Substitutions in a minibinder directed at a chorismate mutase

Target, chorismate mutase from Atribacterota (possibly a single domain of the protein): MEKKVRGIRGATVVEKDDKEEIKKAAKELFDLLLRENNISPSEIVAVFITATPDLHSTFPAEAIRERDEFRYIPFICAQEMRVEGALEKCIRFLVLAYTDKDQIDIHHLYLGKASSLREDLSRRENL

Starting minibinder, 65 residues: DNYKHVDIFVNDVKHDPEEEIYTFYLTAIFEGEKYEFKIYAMDPGATEEQHLPLVKLFVKIYLNQ

This is the structural model for those sequences.
Amino acid sequence: MEKKVRGIRGATVVEKDDKEEIKKAAKELFDLLLRENNISPSEIVAVFITATPDLHSTFPAEAIRERDEFRYIPFICAQEMRVEGALEKCIRFLVLAYTDKDQIDIHHLYLGKASSLREDLSRRENL
Amino acid sequence: DNYKHVDIFVNDVKHDPEEEIYTFYLTAIFEGEKYEFKIYAMDPGATEEQHLPLVKLFVKIYLNQ
């Protein structure tokens, strides 16, 4: 089967701008994205992570980069622009990875209050 | 795929050798609007030039969302 690079999207929210809570949420979301899409670490091309402006206690990527199996994966991180009415305390992932899945078979994960973002999925394209 | 063009200008780049983090300060022009970005690139052993393509890809994806 031929593998192609696909974008795998996810988001989660935390209750507080707290280092340990942010790291735990980021780790949980990342592990689920890989498991639900059957992605091994060697298949990951790059990870893009954003956080809303109300989260600044730590880099969410720290929870992932400290693990040896992900040490050499490129991480690009940024703070989201502040938008009135936008979801607060949100961490978003875009994982670029090789997979033999078709675009419609990719499992995008929107956890907790971030599930409201799922309604836009049909209007937004995967990579 | 159907990403609209973004003009990207690198204003400054800072490197933290102990944490191996590059911080890019960028100005992007998209559909006539100016955006300023502070982007952290984290890839052990990569140079500024090696980070830049992914940093630009991120900006393009983010603004086209």
């Amino acid at each position: 089967m031929e593998k192609k690079v696909r974008g795998i999207r996810g988001a989660t929210v935390v209750e507080k701008d707290d280092k340990e809570e942010i790291k735990k949420a980021a780790k949980e979301l990342f592990d689920l994205l890989l498991r639900e899409n059957n992605i091994s670490p060697s298949e990951i091309v790059a990870v893009f992570i954003t956080a809303t402006p109300d989260l600044h206690s730590t880099f969410p990527a720290e929870a992932i980069r400290e693990r040896d199996e992900f040490r050499y994966i490129p991480f690009i991180c940024a703070q989201e622009m502040r938008v009135e009415g936008a979801l607060e305390k949100c961490i978003r992932f875009l994982v670029l990875a090789y997979t033999d899945k078709d675009q419609i078979d990719i499992h995008h994960l929107y956890l907790g209050k971030a599930s409201s973002l799922r309604e836009d999925l049909s209007r937004r394209e995967n990579l | 795929d159907n990403y609209k063009h973004v003009d990207i200008f690198v204003n400054d780049v800072k490197h933290d050798p102990e944490e191996e983090i590059y911080t890019f300060y960028l100005t992007a022009i998209f559909e006539g609007e100016k955006y300023e970005f502070k982007i952290y690139a984290m890839d052990p052993g990569a140079t500024e030039e090696q980070h830049l393509p992914l940093v630009k890809l991120f900006v393009k994806i983010y603004l086209n969302q």

The site was a largely nonpolar stretch of the target's strands and the loops beside them. In the starting model, the binder's third strand paired with the target through backbone hydrogen bonds, from binder Y40 to target C77 and from binder M42 to target F75. The binder's helix laid L54, L57, F58 and I61 over a patch formed by target A46, F48, T50, P74, I76, A78 and L94. To one side, binder Y35, F37 and Y62 gathered around target M81, and to the other, binder D43 and P44 met the target loop bearing R71 and P74.

All structures and outcomes here came from computational prediction, and none was measured in an assay. Each variant carried one binder substitution and was compared with the template, meaning the best design up to that point.

1. Judged against the template, the K56E variant's predicted hold on the target was neither firmer nor looser. Position 56 lay in the binder's helix, and neither lysine nor glutamate made a persistent contact with the target. Binder I61 lost its packing against target F48, at no evident cost. The charge reversal was probably tolerated because this side chain had no partner across the interface. The starting design remained the template.

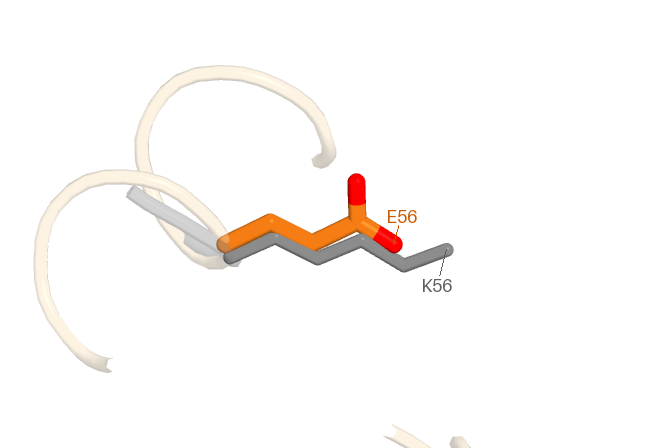
Close-up of K56E, with no target residue near enough to draw; in the close-ups the old side chain is gray, the new one orange and target residues blue. Throughout, dashed lines are the polar contacts of just the one model drawn; the text follows the consensus of the predictions, so the two can differ.

2. D1S, when placed in the template, shifted predicted binding strongly in the favorable direction. At the binder's N-terminus, aspartate had only grazed target E125, and serine just brushed target N126. Elsewhere, binder L54 gained packing against target F48. Removing a negative charge near a glutamate may have relieved some repulsion, but such marginal contacts do not account well for so large a change. The D1S variant became the template.

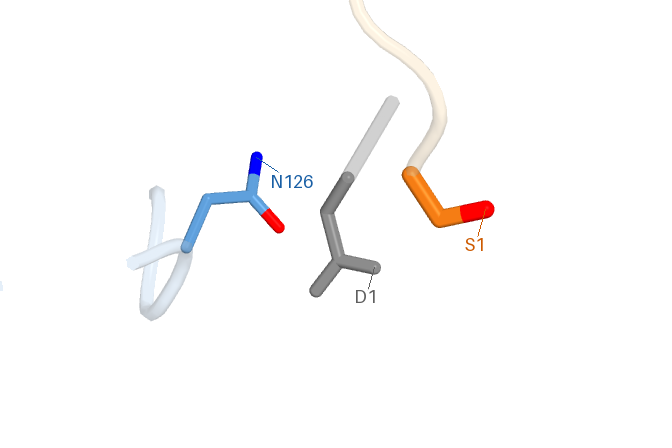
Close-up of D1S, with the two binders superposed and target N126 drawn.

3. With L57V, the modelled complex seemed much more loosely bound. In the template, this helical leucine rested against the ring of target F48. The variant could not be placed on the target with confidence, so its contacts are unknown. Valine is also nonpolar, but it is shorter and branches at the beta carbon, so it may have fallen short of F48 while also suiting the helix less well. Leucine was retained.

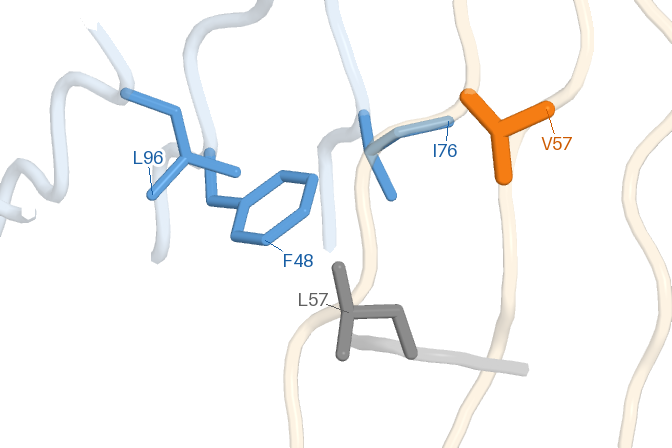
Close-up of L57V, with the two binders superposed and target F48, I76 and L96 drawn.

4. When E19K was introduced into the template, predicted binding held steady. The glutamate, in a binder loop, had made only glancing contact with target R65, and lysine found no lasting partner. Replacing an acid with a base near an arginine might look costly, but the original contact was apparently too tenuous to matter. The template was unchanged.

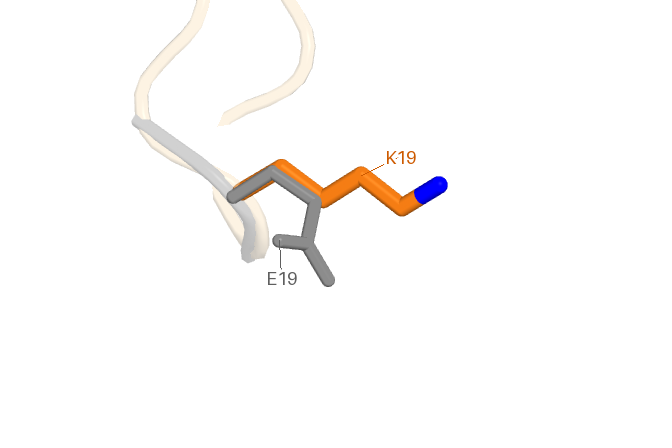
Close-up of E19K, with no target residue near enough to draw.

5. Versus the template, the F58S variant was predicted to be by far the weaker binder. Binder F58 projected from the helix into the middle of the nonpolar patch, against target F48, T50, I76 and A78. With serine there, no reliable binding arrangement emerged. A small hydroxyl-bearing side chain could replace little of the ring's surface and would probably leave a hollow between helix and sheet. Phenylalanine stayed.

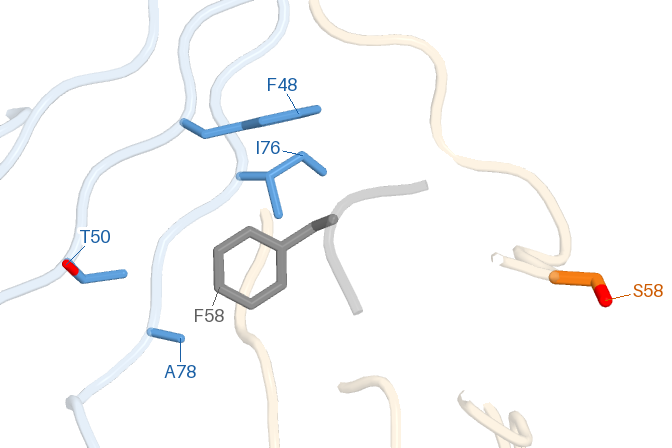
Close-up of F58S, with the two binders superposed and target F48, T50, I76 and A78 drawn.

6. Judged against the template, the F58D variant's computed hold on the target was far looser. Again the position of the binder became uncertain, and no new contacts could be assigned. Aspartate gave up the same ring that had covered target F48, T50, I76 and A78. In the original arrangement it would also have buried a carboxylate among mostly nonpolar groups, a likely further penalty. The substitution was discarded.

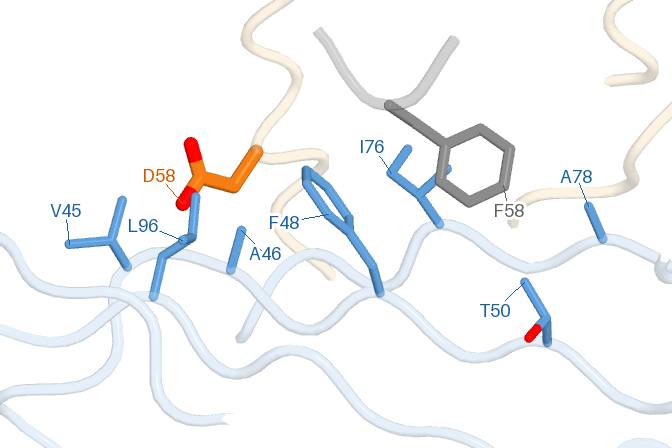
Close-up of F58D, with the two binders superposed and target V45, A46, F48, T50, I76, A78 and L96 drawn.

7. N64Y, when placed in the template, shifted predicted binding sharply in the unfavorable direction. The asparagine, near the end of the binder's helix, had only skimmed target R124, and tyrosine made no consistent contact. The notable changes lay elsewhere: binder F37 and Y62 lost their packing on target M81, and binder L57 lost target F48, although binder I21 gained target F59. The bulky ring may have altered how the helix sat, but the local contacts do not show how. Asparagine was kept.

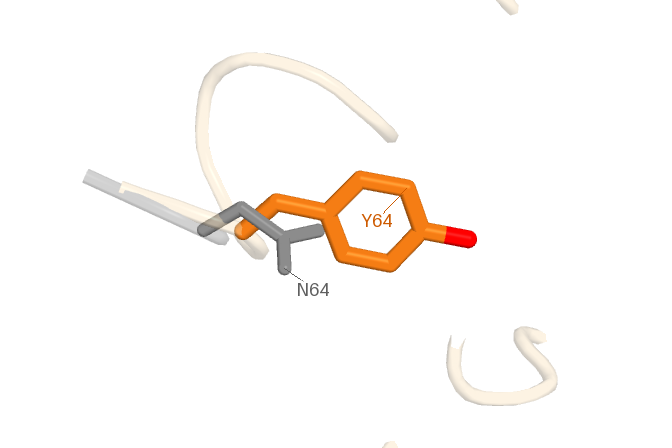
Close-up of N64Y, with no target residue near enough to draw.

8. With E36D, the predicted complex seemed just as tightly bound. Position 36 lay in the binder's third strand, and both acids made only passing contact with target M81. Side chains alternate sides along a strand, so with binder Y35 and F37 facing M81, this one presumably pointed away, where its length mattered little. The substitution was not carried forward.

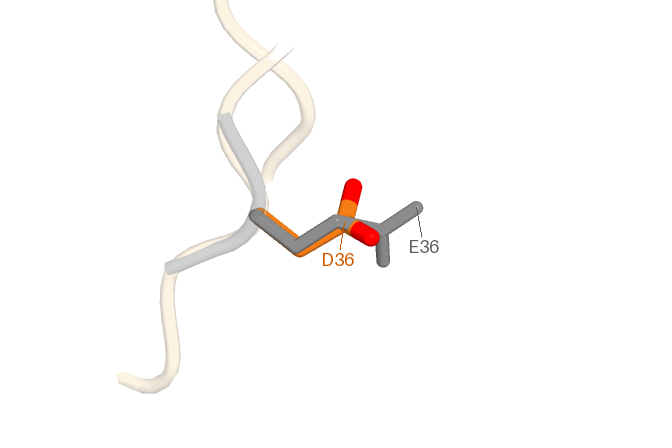
Close-up of E36D, with no target residue near enough to draw.

9. When D43Q was introduced into the template, predicted binding improved. In the loop after the binder's third strand, aspartate had packed against target P74. Glutamine kept that contact and added a hydrogen bond to the backbone of target Y72, plausibly because it is longer and its amide can donate hydrogen bonds as well as accept them. Binder I21 also came against target F59 and binder P44 regained target R71, while binder M42 lost its packing with target F75. This variant, carrying D1S and D43Q, became the template.

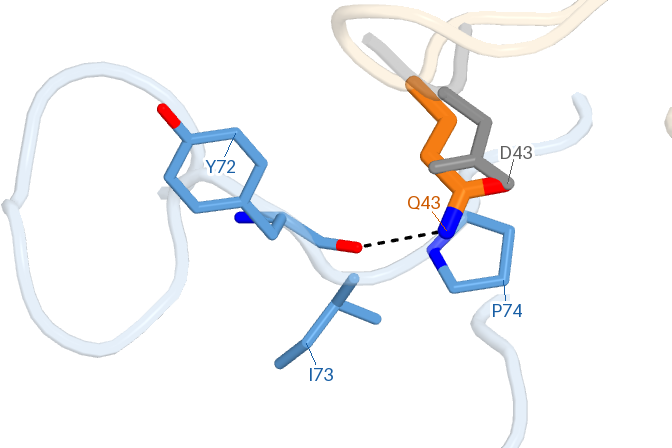
Close-up of D43Q, with target Y72, I73 and P74 drawn.

10. Versus the template, the L63N variant was predicted to be the weaker binder. The leucine, late in the binder's helix, had lain at the fringe of target M81, whereas asparagine had no stable contact. Binder F37 also lost its packing against M81. Leucine may therefore have supported the nonpolar cluster around the methionine, something a polar residue that is less at home in helices would do poorly. Leucine was retained.

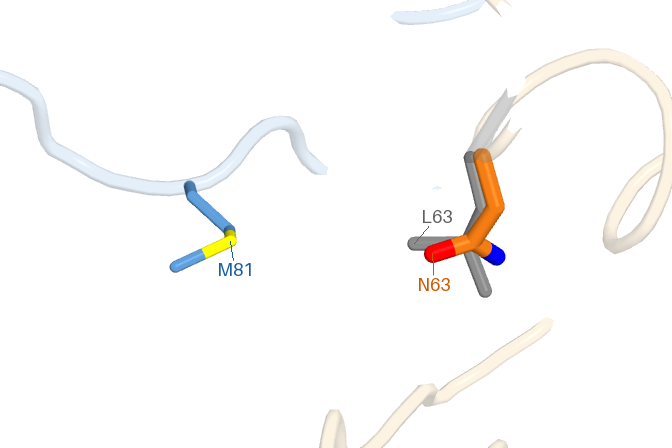
Close-up of L63N, with target M81 drawn.

11. Judged against the template, the F58V variant's predicted hold on the target was much looser. As with serine and aspartate, the binder could not be positioned reliably. Valine preserved nonpolar character, but was probably too small to span target F48, T50, I76 and A78 as the ring had. Taken together, the variants at this position suggested that bulk mattered and that hydrophobicity alone was insufficient, although all three replacements are also poorer helix formers. The template stood.

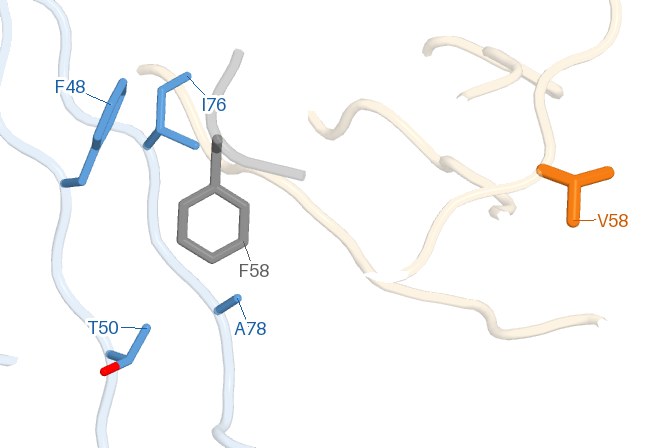
Close-up of F58V, with the two binders superposed and target F48, T50, I76 and A78 drawn.

12. E20A, when placed in the template, left computed binding about where it was. The glutamate, in the binder's second strand, had lightly touched target R65 and R71, and alanine still grazed R65. Neighboring binder E19 gained a hydrogen bond to R65 involving the backbone. The carboxylate at position 20 had formed no steady salt bridge, so there was presumably little to lose. The substitution was not adopted.

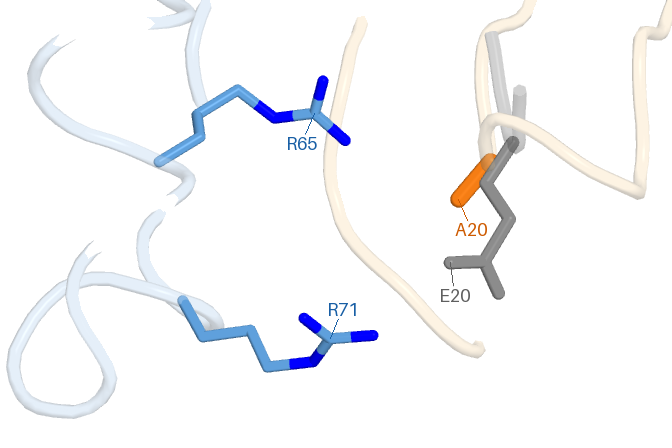
Close-up of E20A, with target R65 and R71 drawn.

13. With Y40Q, the modelled complex seemed more loosely bound. Binder Y40, in the pairing strand, had packed against target F59 and C77 while its backbone hydrogen-bonded to that of C77. Glutamine preserved the backbone bond and the F59 contact but no longer packed against C77, and binder M42 lost its contact with F59. A flexible polar side chain probably covered this nonpolar surface less well than a flat ring. Tyrosine stayed.

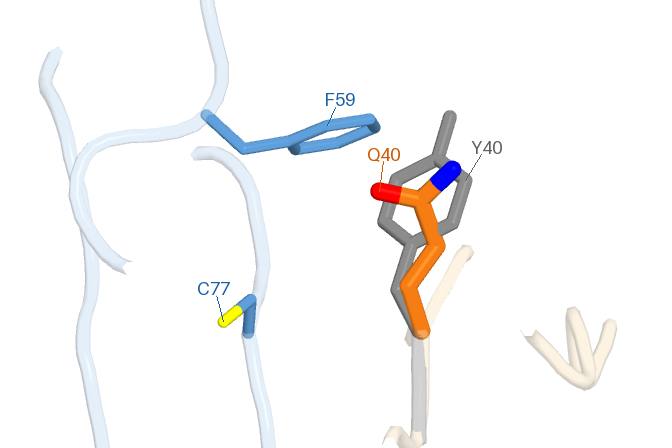
Close-up of Y40Q, with target F59 and C77 drawn.

14. When Y40F was introduced into the template, predicted binding was essentially unchanged. Phenylalanine reproduced the tyrosine's packing against target F59 and C77, along with the backbone bond to C77. Set beside Y40Q, this implied that the aromatic ring was the useful part and the hydroxyl was dispensable. With no advantage to the change, the template kept tyrosine.

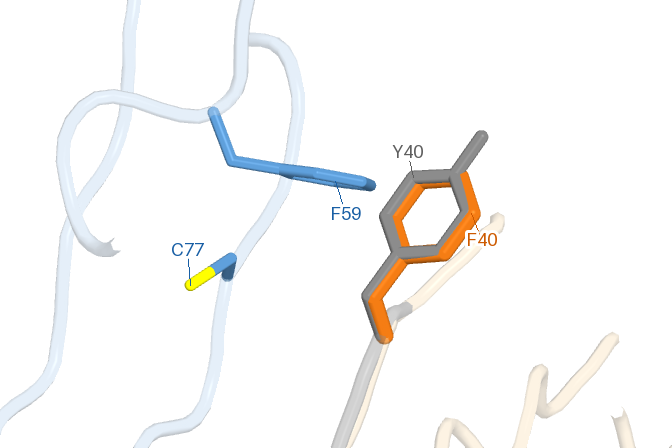
Close-up of Y40F, with target F59 and C77 drawn.

15. Versus the template, the Y3I variant was predicted to be an equally good binder. Y3, in the binder's N-terminal loop, had packed against target L127 in the starting design but by now only brushed it. Isoleucine made no regular contact. A light touch between two chain ends, both likely to be mobile, seemed to contribute little. The template was unchanged.

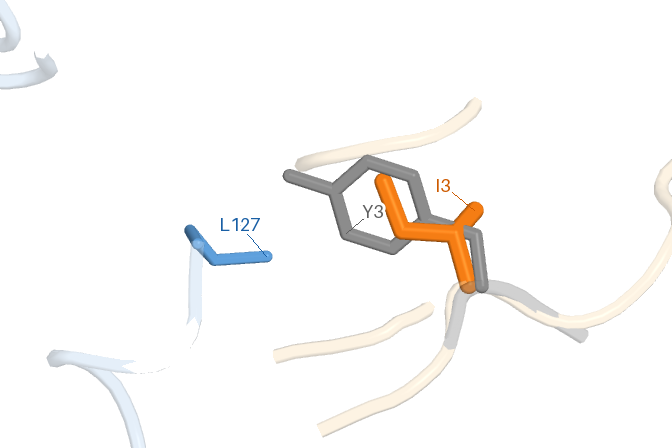
Close-up of Y3I, with target L127 drawn.

16. Judged against the template, the M42S variant's predicted hold on the target was looser. Binder M42, in the pairing strand, had packed against target F59, R65 and C77. Serine kept the backbone bond to target F75, still touched R65 and added a hydrogen bond to it, but lost F59 and C77. Binder E19 gained a salt bridge and a backbone-mediated hydrogen bond with R65, and binder I21 packed against the same arginine. These gains around R65 apparently did not repay the loss of methionine's nonpolar packing. Methionine was retained.

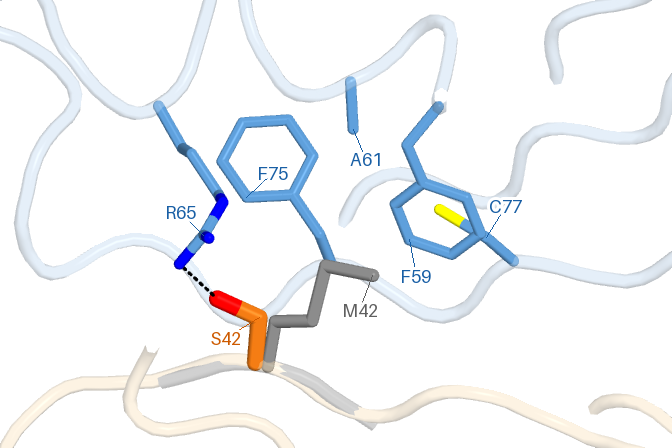
Close-up of M42S, with target F59, A61, R65, F75 and C77 drawn.

The best design overall was that of variant 9, combining D1S and D43Q. It was predicted to bind far better than the starting design, and its interface was modelled with confidence.

Final minibinder: SNYKHVDIFVNDVKHDPEEEIYTFYLTAIFEGEKYEFKIYAMQPGATEEQHLPLVKLFVKIYLNQ

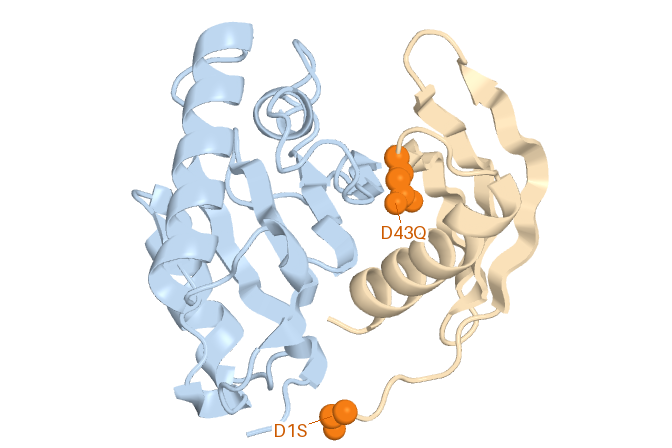
The final complex, with the target pale blue, the binder pale orange and the side chains that differ from the start, S1 and Q43, as orange spheres.

For this target, the predictions favored nonpolar packing on both sides of a backbone strand pairing with target F75 and C77. On the helix side, they called for a large hydrophobic ring at binder 58, covering target F48, T50, I76 and A78, and for leucine's reach at binder 57 against target F48. On the strand, they favored tyrosine or phenylalanine at binder 40 and a long nonpolar side chain such as methionine at binder 42, both over target F59 and C77. At the margins, they preferred glutamine at binder 43, reaching the backbone of target Y72, and serine over aspartate at binder 1, for less clear reasons. Binder I21, Y35, F37, P44, L54, I61 and Y62 completed the modelled interface, but were never varied.

The predictions argued against smaller side chains at binder 57 and 58, even nonpolar ones, and against trading the packing at 40 or 42 for polar groups. They also disfavored L63N and N64Y, both of which came with lost packing around target M81. The substitutions tried at binder 3, 19, 20, 36 and 56, all with little or no target contact, made no appreciable difference to predicted binding.